# A helical minibinder against phosphoribosylanthranilate isomerase

The target is a bacterial N-(5'-phosphoribosyl)anthranilate isomerase, with the sequence: MEPFIKVCGIQTVAEALGAIDAGANTLGFLIGLTHRAEDGISAATGKTIVEAVPDHIRTVLVTHLLDAAEIAEIARSVGVRAIQIHDDLPVVGVLELRRLLPDVELIKAIHVTGEDALQKAQEYEEYVDRLLLDSRTKDRLGGTGQTHDWNLSRKIVQTVSIPVILAGGLKPENVATAIGQVRPAGIDANSGLEQPDGTKDFDKIRAFARFGRQCRFPTT

The starting design is a minibinder of 66 residues: NRFLEWGMRRAANYLLAFDDPRAAARRFAERNRDIFGPYLRDPERWRAVAEKIIRMHDKYQRLLDQ

Here is the predicted structure of the unmutated complex.
Amino acid sequence: MEPFIKVCGIQTVAEALGAIDAGANTLGFLIGLTHRAEDGISAATGKTIVEAVPDHIRTVLVTHLLDAAEIAEIARSVGVRAIQIHDDLPVVGVLELRRLLPDVELIKAIHVTGEDALQKAQEYEEYVDRLLLDSRTKDRLGGTGQTHDWNLSRKIVQTVSIPVILAGGLKPENVATAIGQVRPAGIDANSGLEQPDGTKDFDKIRAFARFGRQCRFPTT
Amino acid sequence: NRFLEWGMRRAANYLLAFDDPRAAARRFAERNRDIFGPYLRDPERWRAVAEKIIRMHDKYQRLLDQ
């Protein structure tokens, strides 16, 4: 199984293609009613980017929406291959997304803020394709540069039976240590891959992706 | 086997969109040969896997029907 190497907050075709060239195989888009994020884009811009990337690239709608039908409508409009559910959409909503979008991969983000993160991961793992572990609070989208409790993240990886993506404050300087301690099936970063002006730093993405190739999900 | 179990859960979720669960299970498995290839080559092994997928699907459908 290929490692999951995600660059989030993609805003332009040039950024998307540059990230792919640097070694990313998964791209995240902050679209629609998630206007709280500084790197959000319109559905029309998202569609343009998705149409420009190769078919094998996993394109991910990152959403805080809590209505499955609304999420599905945006996902169809943009043409994404996956949805990252970044808020409290309940399990019945996740199953409704499955019914509405059978060919779209579902990723449930788990906020690793305390021991209840494991219980939340166990609640969702049966209904989604992957989990993503993020150290941010509900009031902020990722990219703060803060790290989370890697011991708890490792416990989640050891306990759940589906691929787990490690996120939350990852950057080239810390990702090798994070992978070694957590043993995730993939990695994700946003602000840790940016230049000071907020644009993507392709040298940082390249270093990040090289470390991401060490991620594994056991196939035997 | 975590990889097979992960694949079967994905298949069971995929089935929610379709009227013929057995045909949909086969279609999903054909698209995911890295997981299901060994089972697709043996009709008896495939039947056993497909039955597990359908049982998982029935559980999910019941949750939706509530």
């Amino acid at each position: 199984m290929e490692p999951f190497i995600k660059v989030c907050g993609i805003q332009t075709v040039a950024e998307a293609l540059g990230a792919i060239d640097a070694g990313a195989n998964t791209l995240g888009f902050l679209i629609g009613l998630t206007h709280r994020a500084e790197d959000g884009i319109s559905a029309a811009t998202g569609k343009t980017i998705v149409e420009a990337v190769p078919d094998h690239i996993r394109t991910v709608l990152v959403t805080h929406l809590l209505d499955a039908a609304e999420i599905a409508e945006i996902a169809r409009s943009v043409g994404v291959r996956a949805i990252q559910i970044h808020d409290d959409l309940p399990v019945v909503g996740v199953l409704e997304l499955r019914r509405l979008l059978p060919d779209v991969e579902l990723i449930k983000a788990i906020h690793v803020t305390g021991e209840d993160a494991l219980q939340k991961a166990q609640e969702y793992e049966e209904y989604v394709d992957r989990l993503l572990l993020d150290s941010r609070t509900k009031d902020r989208l990722g990219g703060t540069g803060q790290t989370h409790d890697w011991n708890l993240s490792r416990k989640i990886v050891q306990t759940v039976s589906i691929p787990v993506i490690l996120a939350g404050g990852l950057k080239p300087e810390n990702v090798a240590t994070a992978i070694g301690q957590v043993r995730p099936a993939g990695i994700d970063a946003n602000s840790g891959l940016e230049q000071p002006d907020g644009t993507k730093d392709f040298d940082k993405i390249r270093a990040f992706a090289r470390f991401g190739r060490q991620c594994r999900f056991p196939t035997t | 086997n975590r990889f097979l179990e992960w694949g079967m859960r994905r298949a069971a979720n995929y089935l929610l969109a379709f009227d013929d669960p057995r045909a949909a299970a086969r279609r999903f498995a054909e698209r995911n040969r890295d997981i299901f290839g060994p089972y697709l080559r043996d009709p008896e092994r495939w039947r056993a896997v497909a039955e597990k997928i359908i049982r998982m699907h029935d559980k999910y459908q019941r949750l939706l029907d509530q």

The site on the target combines helical residues, including Leu95, Glu96, Arg98, Arg99, Glu126 and Tyr127, with loops bearing Pro102, Asp103, Asp129 and Ser161, and a tail around Phe217 and Thr219. The binder meets this mixed greasy and charged surface mainly with its first and fourth helices. All structures and outcomes here are computed, and none is measured.

Mutant 1. Glutamate stands in place of Leu63, a residue of the binder's fourth helix that rests against the target's Leu95 and Tyr127. The swap is predicted to hurt binding, and the starting design stays. Glu63 touches Tyr127 and forms a hydrogen bond with it, as binder Lys59 now does too, but the contact with Leu95 is gone. Polar bonds at the edge of a greasy patch are probably poor compensation for uncovering it.

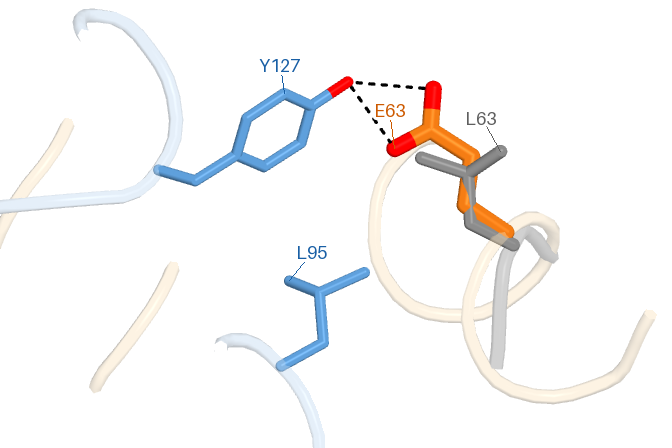
Glutamate in place of binder Leu63 near target Leu95 and Tyr127, with the old side chain gray, the new one orange and target residues blue. Only one of the repeated predictions is pictured each time, with dashes for its possible hydrogen bonds; some don't hold up in repeat predictions, and the text doesn't count them.

Mutant 2. The binder takes aspartate in place of Asn1, at its N-terminus, and leucine in place of Pro21, in the second helix. Neither old residue keeps a steady contact with the target. Compared with the starting design, the mutant is expected to bind better, and both swaps are carried forward. Asp1 only grazes the target's Thr219, and Leu21 stays clear, so contacts do not explain the gain. Aspartate often stabilizes the start of a helix, but neither swap can be credited separately.

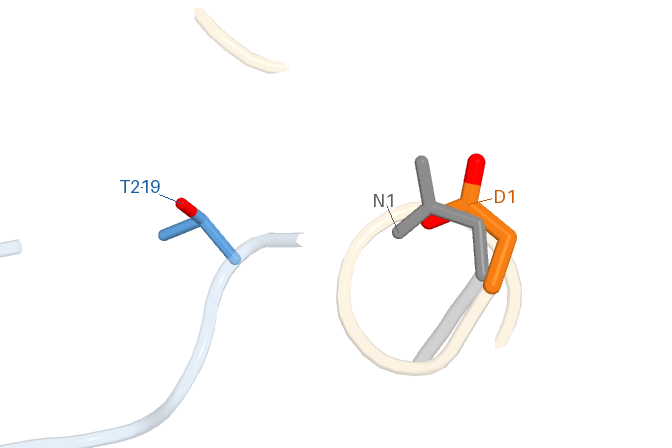
Aspartate in place of binder Asn1, with target Thr219.

Mutant 3. Glutamate comes in place of Arg10, in the first helix, and tyrosine in place of Leu63. The arginine makes a salt bridge to the target's Asp129, while the leucine lies on Leu95 and Tyr127. Predicted affinity goes down sharply, and the pair is dropped. No reliable bound arrangement emerges. Glu10 would set one negative charge against another, and Tyr63 may be too bulky, so either could be responsible.

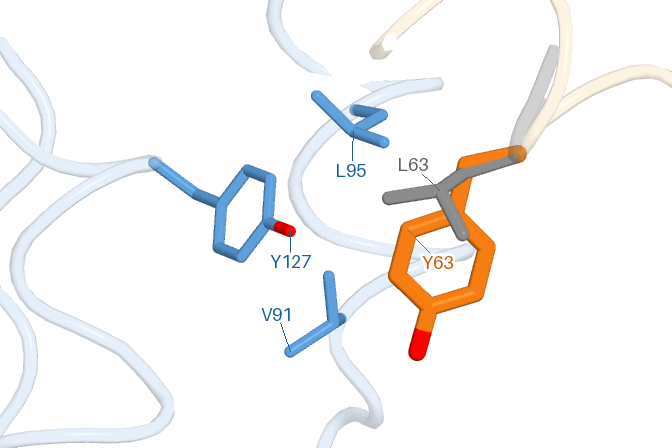
Tyrosine in place of binder Leu63, with target Val91, Leu95 and Tyr127.

Mutant 4. Histidine stands in place of Asn13, in the binder's first helix. The asparagine touches the target's Arg98 and Tyr127 and forms a hydrogen bond to the backbone of Glu126. In the model the swap helps binding, and this becomes the best design so far. His13 preserves those contacts and adds a hydrogen bond to Arg98. Its ring can both donate and accept a hydrogen bond, which plausibly suits a spot between a backbone carbonyl and an arginine. The gain comes even though binder Arg2, Trp6 and Arg9 lose contacts with target Val157, Phe217 and Glu125, respectively.

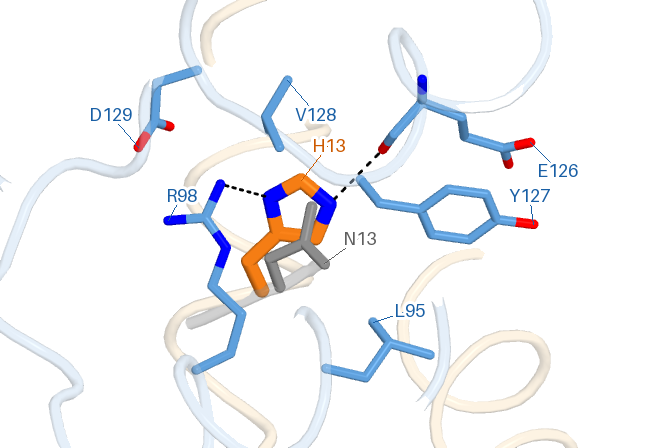
Histidine in place of binder Asn13, with target Leu95, Arg98 and Glu126 through Asp129.

Mutant 5. The swaps are isoleucine in place of Arg10, the partner of the target's Asp129, and phenylalanine in place of Leu64, which sits in the fourth helix against target Leu95 and Glu96. Against the best design so far, the mutant is predicted to bind far worse, and it is set aside. Its position on the target is too uncertain for contacts to be read. Isoleucine cannot form the salt bridge and phenylalanine needs more room than leucine, but their effects cannot be separated.

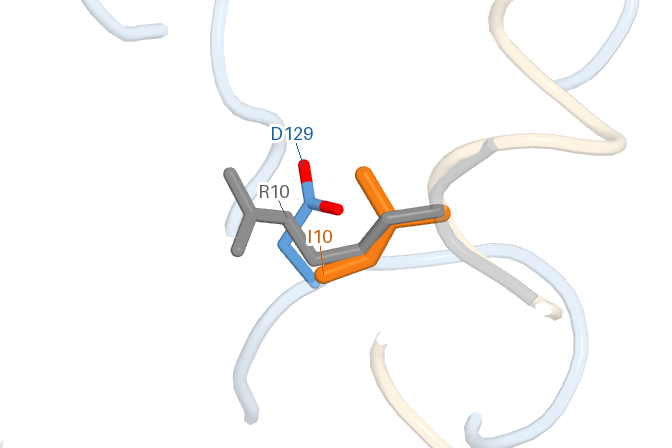
Isoleucine in place of binder Arg10, laid onto the earlier design's pose, with target Asp129.

Mutant 6. The only swap is tryptophan in place of Leu64, the binder residue lying against the target's Leu95 and Glu96. Computed affinity falls, so leucine stays. Trp64 retains both partners and reaches Arg99, and binder Trp6 picks up target Arg130. However, the binder's Tyr60 and Leu63 come off Leu95, and Arg10 loses its salt bridge to Asp129. The large ring appears to gain its own contacts by disturbing the fit of other residues.

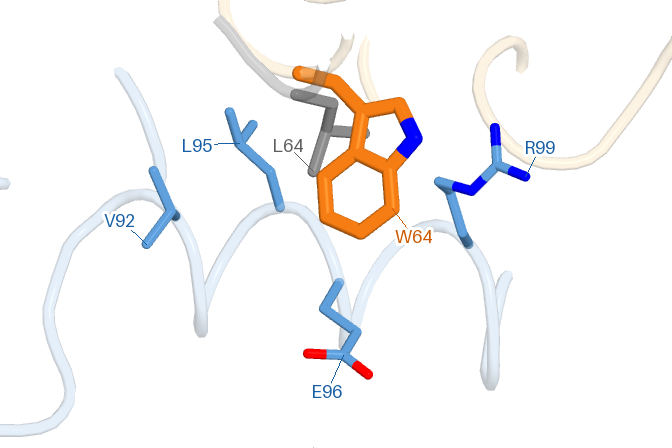
Tryptophan in place of binder Leu64, with target Val92, Leu95, Glu96 and Arg99.

Mutant 7. Leucine stands in place of Met56, a fourth-helix residue with no lasting hold on the target. The swap seems not to matter for predicted binding, and it is not kept. Leu56 just brushes the target's Glu126, while binder Leu16 gains contact with Arg99. Exchanging similar hydrophobic side chains at the margin of the interface apparently changes little.

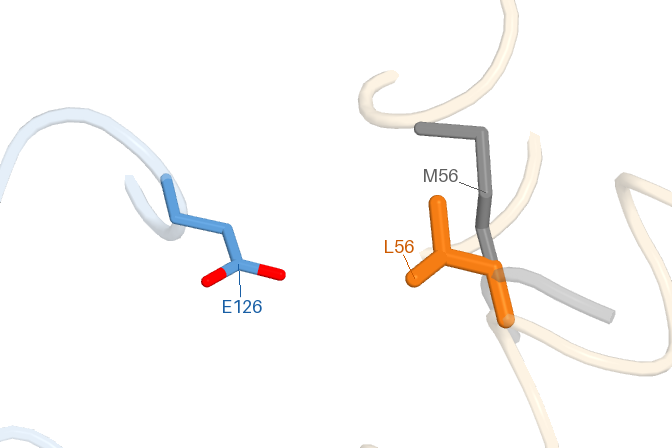
Leucine in place of binder Met56, with target Glu126.

Mutant 8. Alanine comes in place of Arg55, also in the fourth helix and also without a steady partner on the target. The mutant is expected to bind about as well as the best design so far, which remains unchanged. Ala55 makes no steady contact either. Neither length nor positive charge seems to be needed here.

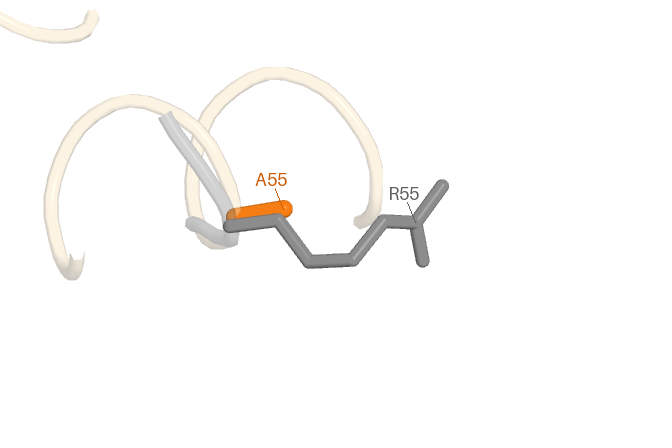
Alanine in place of binder Arg55, with no target residue close enough to be drawn.

Mutant 9. The binder takes phenylalanine in place of His13, which touches the target's Tyr127 and forms hydrogen bonds to Arg98 and the Glu126 backbone. Modelled affinity drops steeply, and histidine is retained. Phe13 lies against Leu95, Arg98, Glu126 and Tyr127, but its ring cannot make those hydrogen bonds, and binder Tyr60 loses its own bond to Glu126. Asparagine and histidine both serve better, which suggests that filling this space is not enough without satisfying its polar groups.

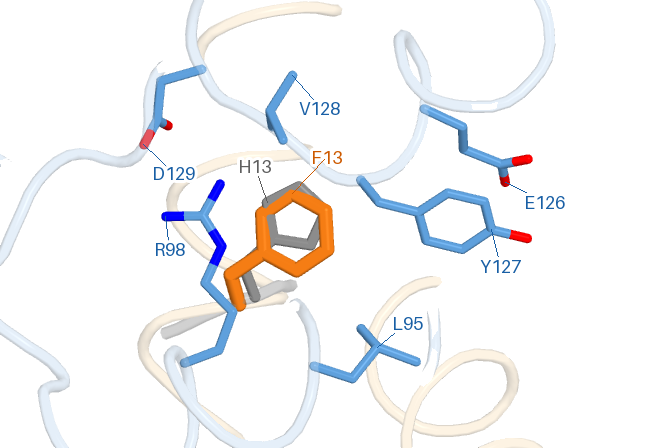
Phenylalanine in place of binder His13, with target Leu95, Arg98 and Glu126 through Asp129.

Mutant 10. Glutamate stands in place of Arg22, a second-helix residue that has no steady contact with the target. The swap is predicted to help binding, and it joins the best design so far. Glu22 also stays off the target. Binder Leu16 gains contact with Arg99, while Trp6 lets go of target Met1, Asp129 and Ile162, shifts that do not readily explain an improvement. The effect may be indirect, since a negative charge near the start of a helix tends to stabilize it.

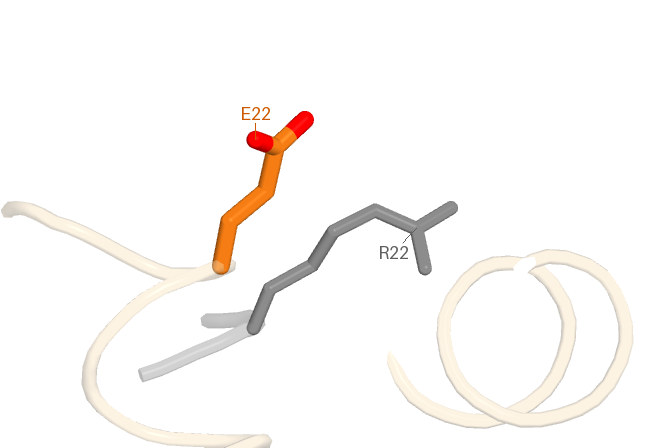
Glutamate in place of binder Arg22, with no target residue near enough to be shown.

Mutant 11. Tyrosine comes in place of Lys59, which forms a salt bridge from the fourth helix to the target's Glu126. Relative to the best design so far, the mutant binds worse in the prediction, so lysine stays. Tyr59 only skims Glu126 and Tyr127. Binder Tyr60 loses its hydrogen bond to Glu126, and Leu16 leaves Arg99. Renewed contacts from binder Phe3 and Trp6 to target Met1, and from Trp6 to the Asp129 backbone, do not make up the difference. The likely cost is that Glu126 is left without its charged partner.

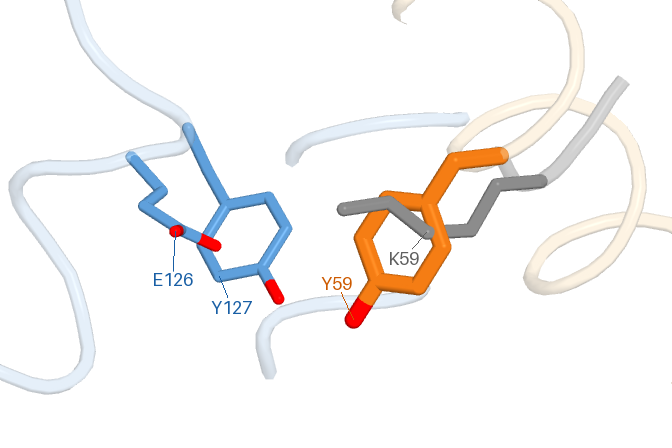
Tyrosine in place of binder Lys59, with target Glu126 and Tyr127.

Mutant 12. The binder takes tyrosine in place of Arg10 and arginine in place of Lys59. Arg10 pairs with the target's Asp129, although it lies near the like charge of Arg98, and Lys59 pairs with Glu126. Predicted affinity goes down a long way, and neither swap is kept. Arg59 maintains the salt bridge, whereas Tyr10 hardly reaches Asp129. Binder Trp6 gains contacts with target Ser161 and Phe217. The lost charge pair at position 10 is the likelier cause, though neither swap is tested alone.

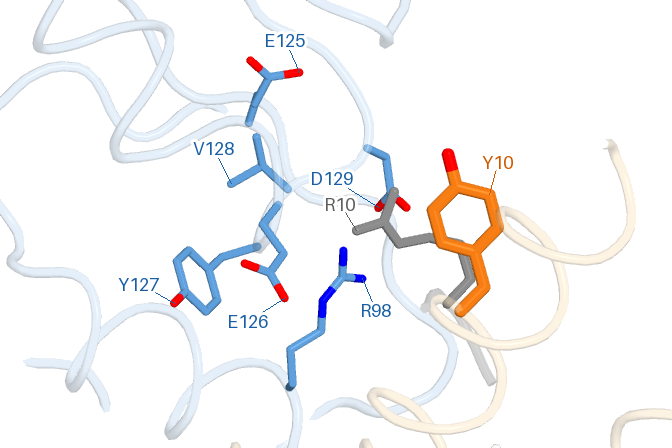
Tyrosine in place of binder Arg10, with target Arg98 and Glu125 through Asp129.

Mutant 13. Serine stands in place of Arg10, the partner of the target's Asp129, and glutamine in place of Ala17, which sits in the first helix against target Arg99 and Pro102. Together the swaps are expected to hurt binding severely, and they are discarded. The model finds no dependable placement for the binder. Serine is too short and uncharged to substitute for arginine, and glutamine may crowd a spot that a methyl group fits.

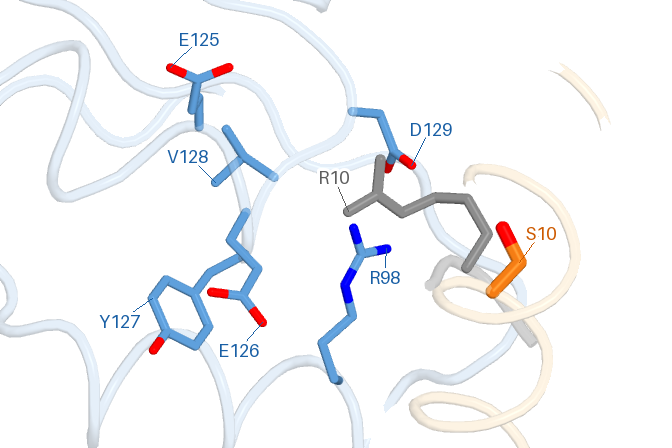
Serine in place of binder Arg10, with target Arg98 and Glu125 through Asp129.

Mutant 14. Lysine comes in place of Arg31, which reaches from the second helix to form a salt bridge with the target's Asp103. The mutant and the best design so far are predicted to bind about equally well, and arginine stays. Lys31 makes the same salt bridge, so either positive side chain seems adequate. Elsewhere, binder Arg2 and Phe3 gain contacts at the target's chain ends, while Leu16 loses Leu95 and Arg99.

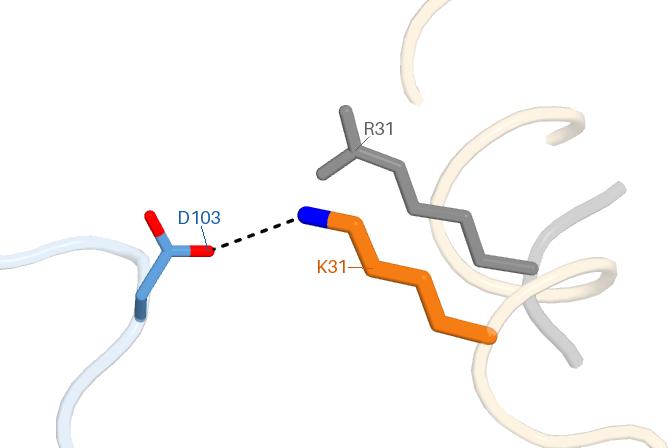
Lysine in place of binder Arg31, with target Asp103.

Mutant 15. Glutamate stands in place of both His13 and Tyr60. The histidine bonds to the target's Arg98 and the Glu126 backbone, while the tyrosine covers Leu95 and Tyr127 and bonds to Glu126. Computed affinity falls greatly, and the swaps are not adopted. No trustworthy complex is obtained. Added negative charge near Glu126 and the loss of the tyrosine ring are both plausible causes.

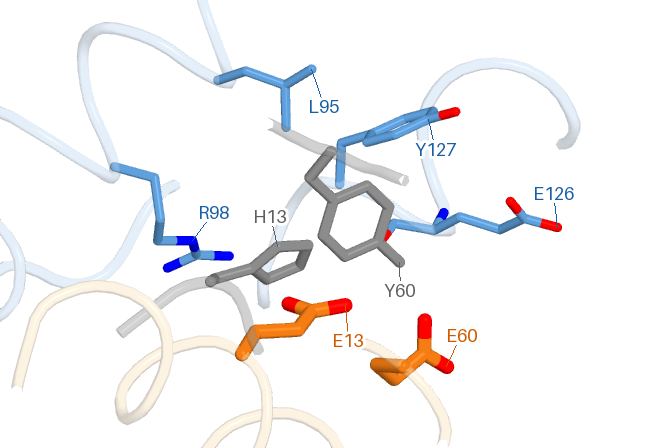
Glutamate in place of binder His13 and Tyr60, with target Leu95, Arg98, Glu126 and Tyr127.

The best design overall is mutant 10, which carries Asp1, His13, Leu21 and Glu22: DRFLEWGMRRAAHYLLAFDDLEAAARRFAERNRDIFGPYLRDPERWRAVAEKIIRMHDKYQRLLDQ

Its interface is modelled with confidence, and it is predicted to bind far better than the starting design.

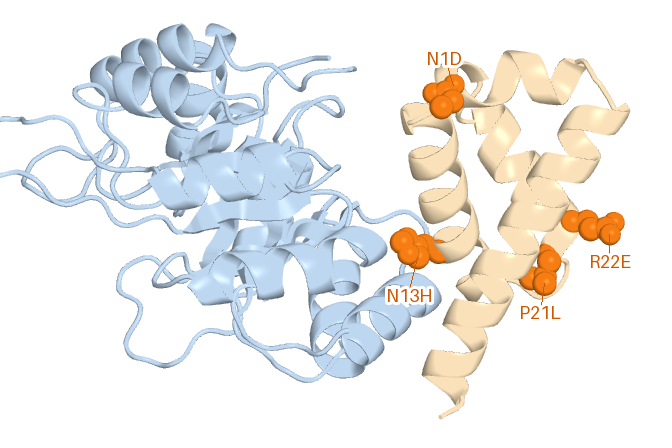
The final complex, with the target pale blue, the binder pale orange and side chains that differ from the start as orange spheres.

The predictions favor a binder that covers the target's Leu95 and Tyr127 with closely fitting side chains: Tyr60, leucines at 16, 63 and 64, and a compact hydrogen-bonding residue at 13, where histidine does best of those tried. Binder Tyr14, Ala17 and Phe18 meet target Pro102, although none is tested alone. Around this core, the models favor positive charges at 10, 59 and probably 31, facing the target's Asp129, Glu126 and Asp103. Every mutant lacking Arg10 fares far worse, though each carries a second swap. Positions 55 and 56 tolerate the changes tried, while Glu22 and the Asp1 and Leu21 pair help with little or no direct contact. The predictions argue against phenylalanine at 13, tyrosine at 59, glutamate at 63 and tryptophan at 64, each of which gains some contacts while giving up others that appear to matter more.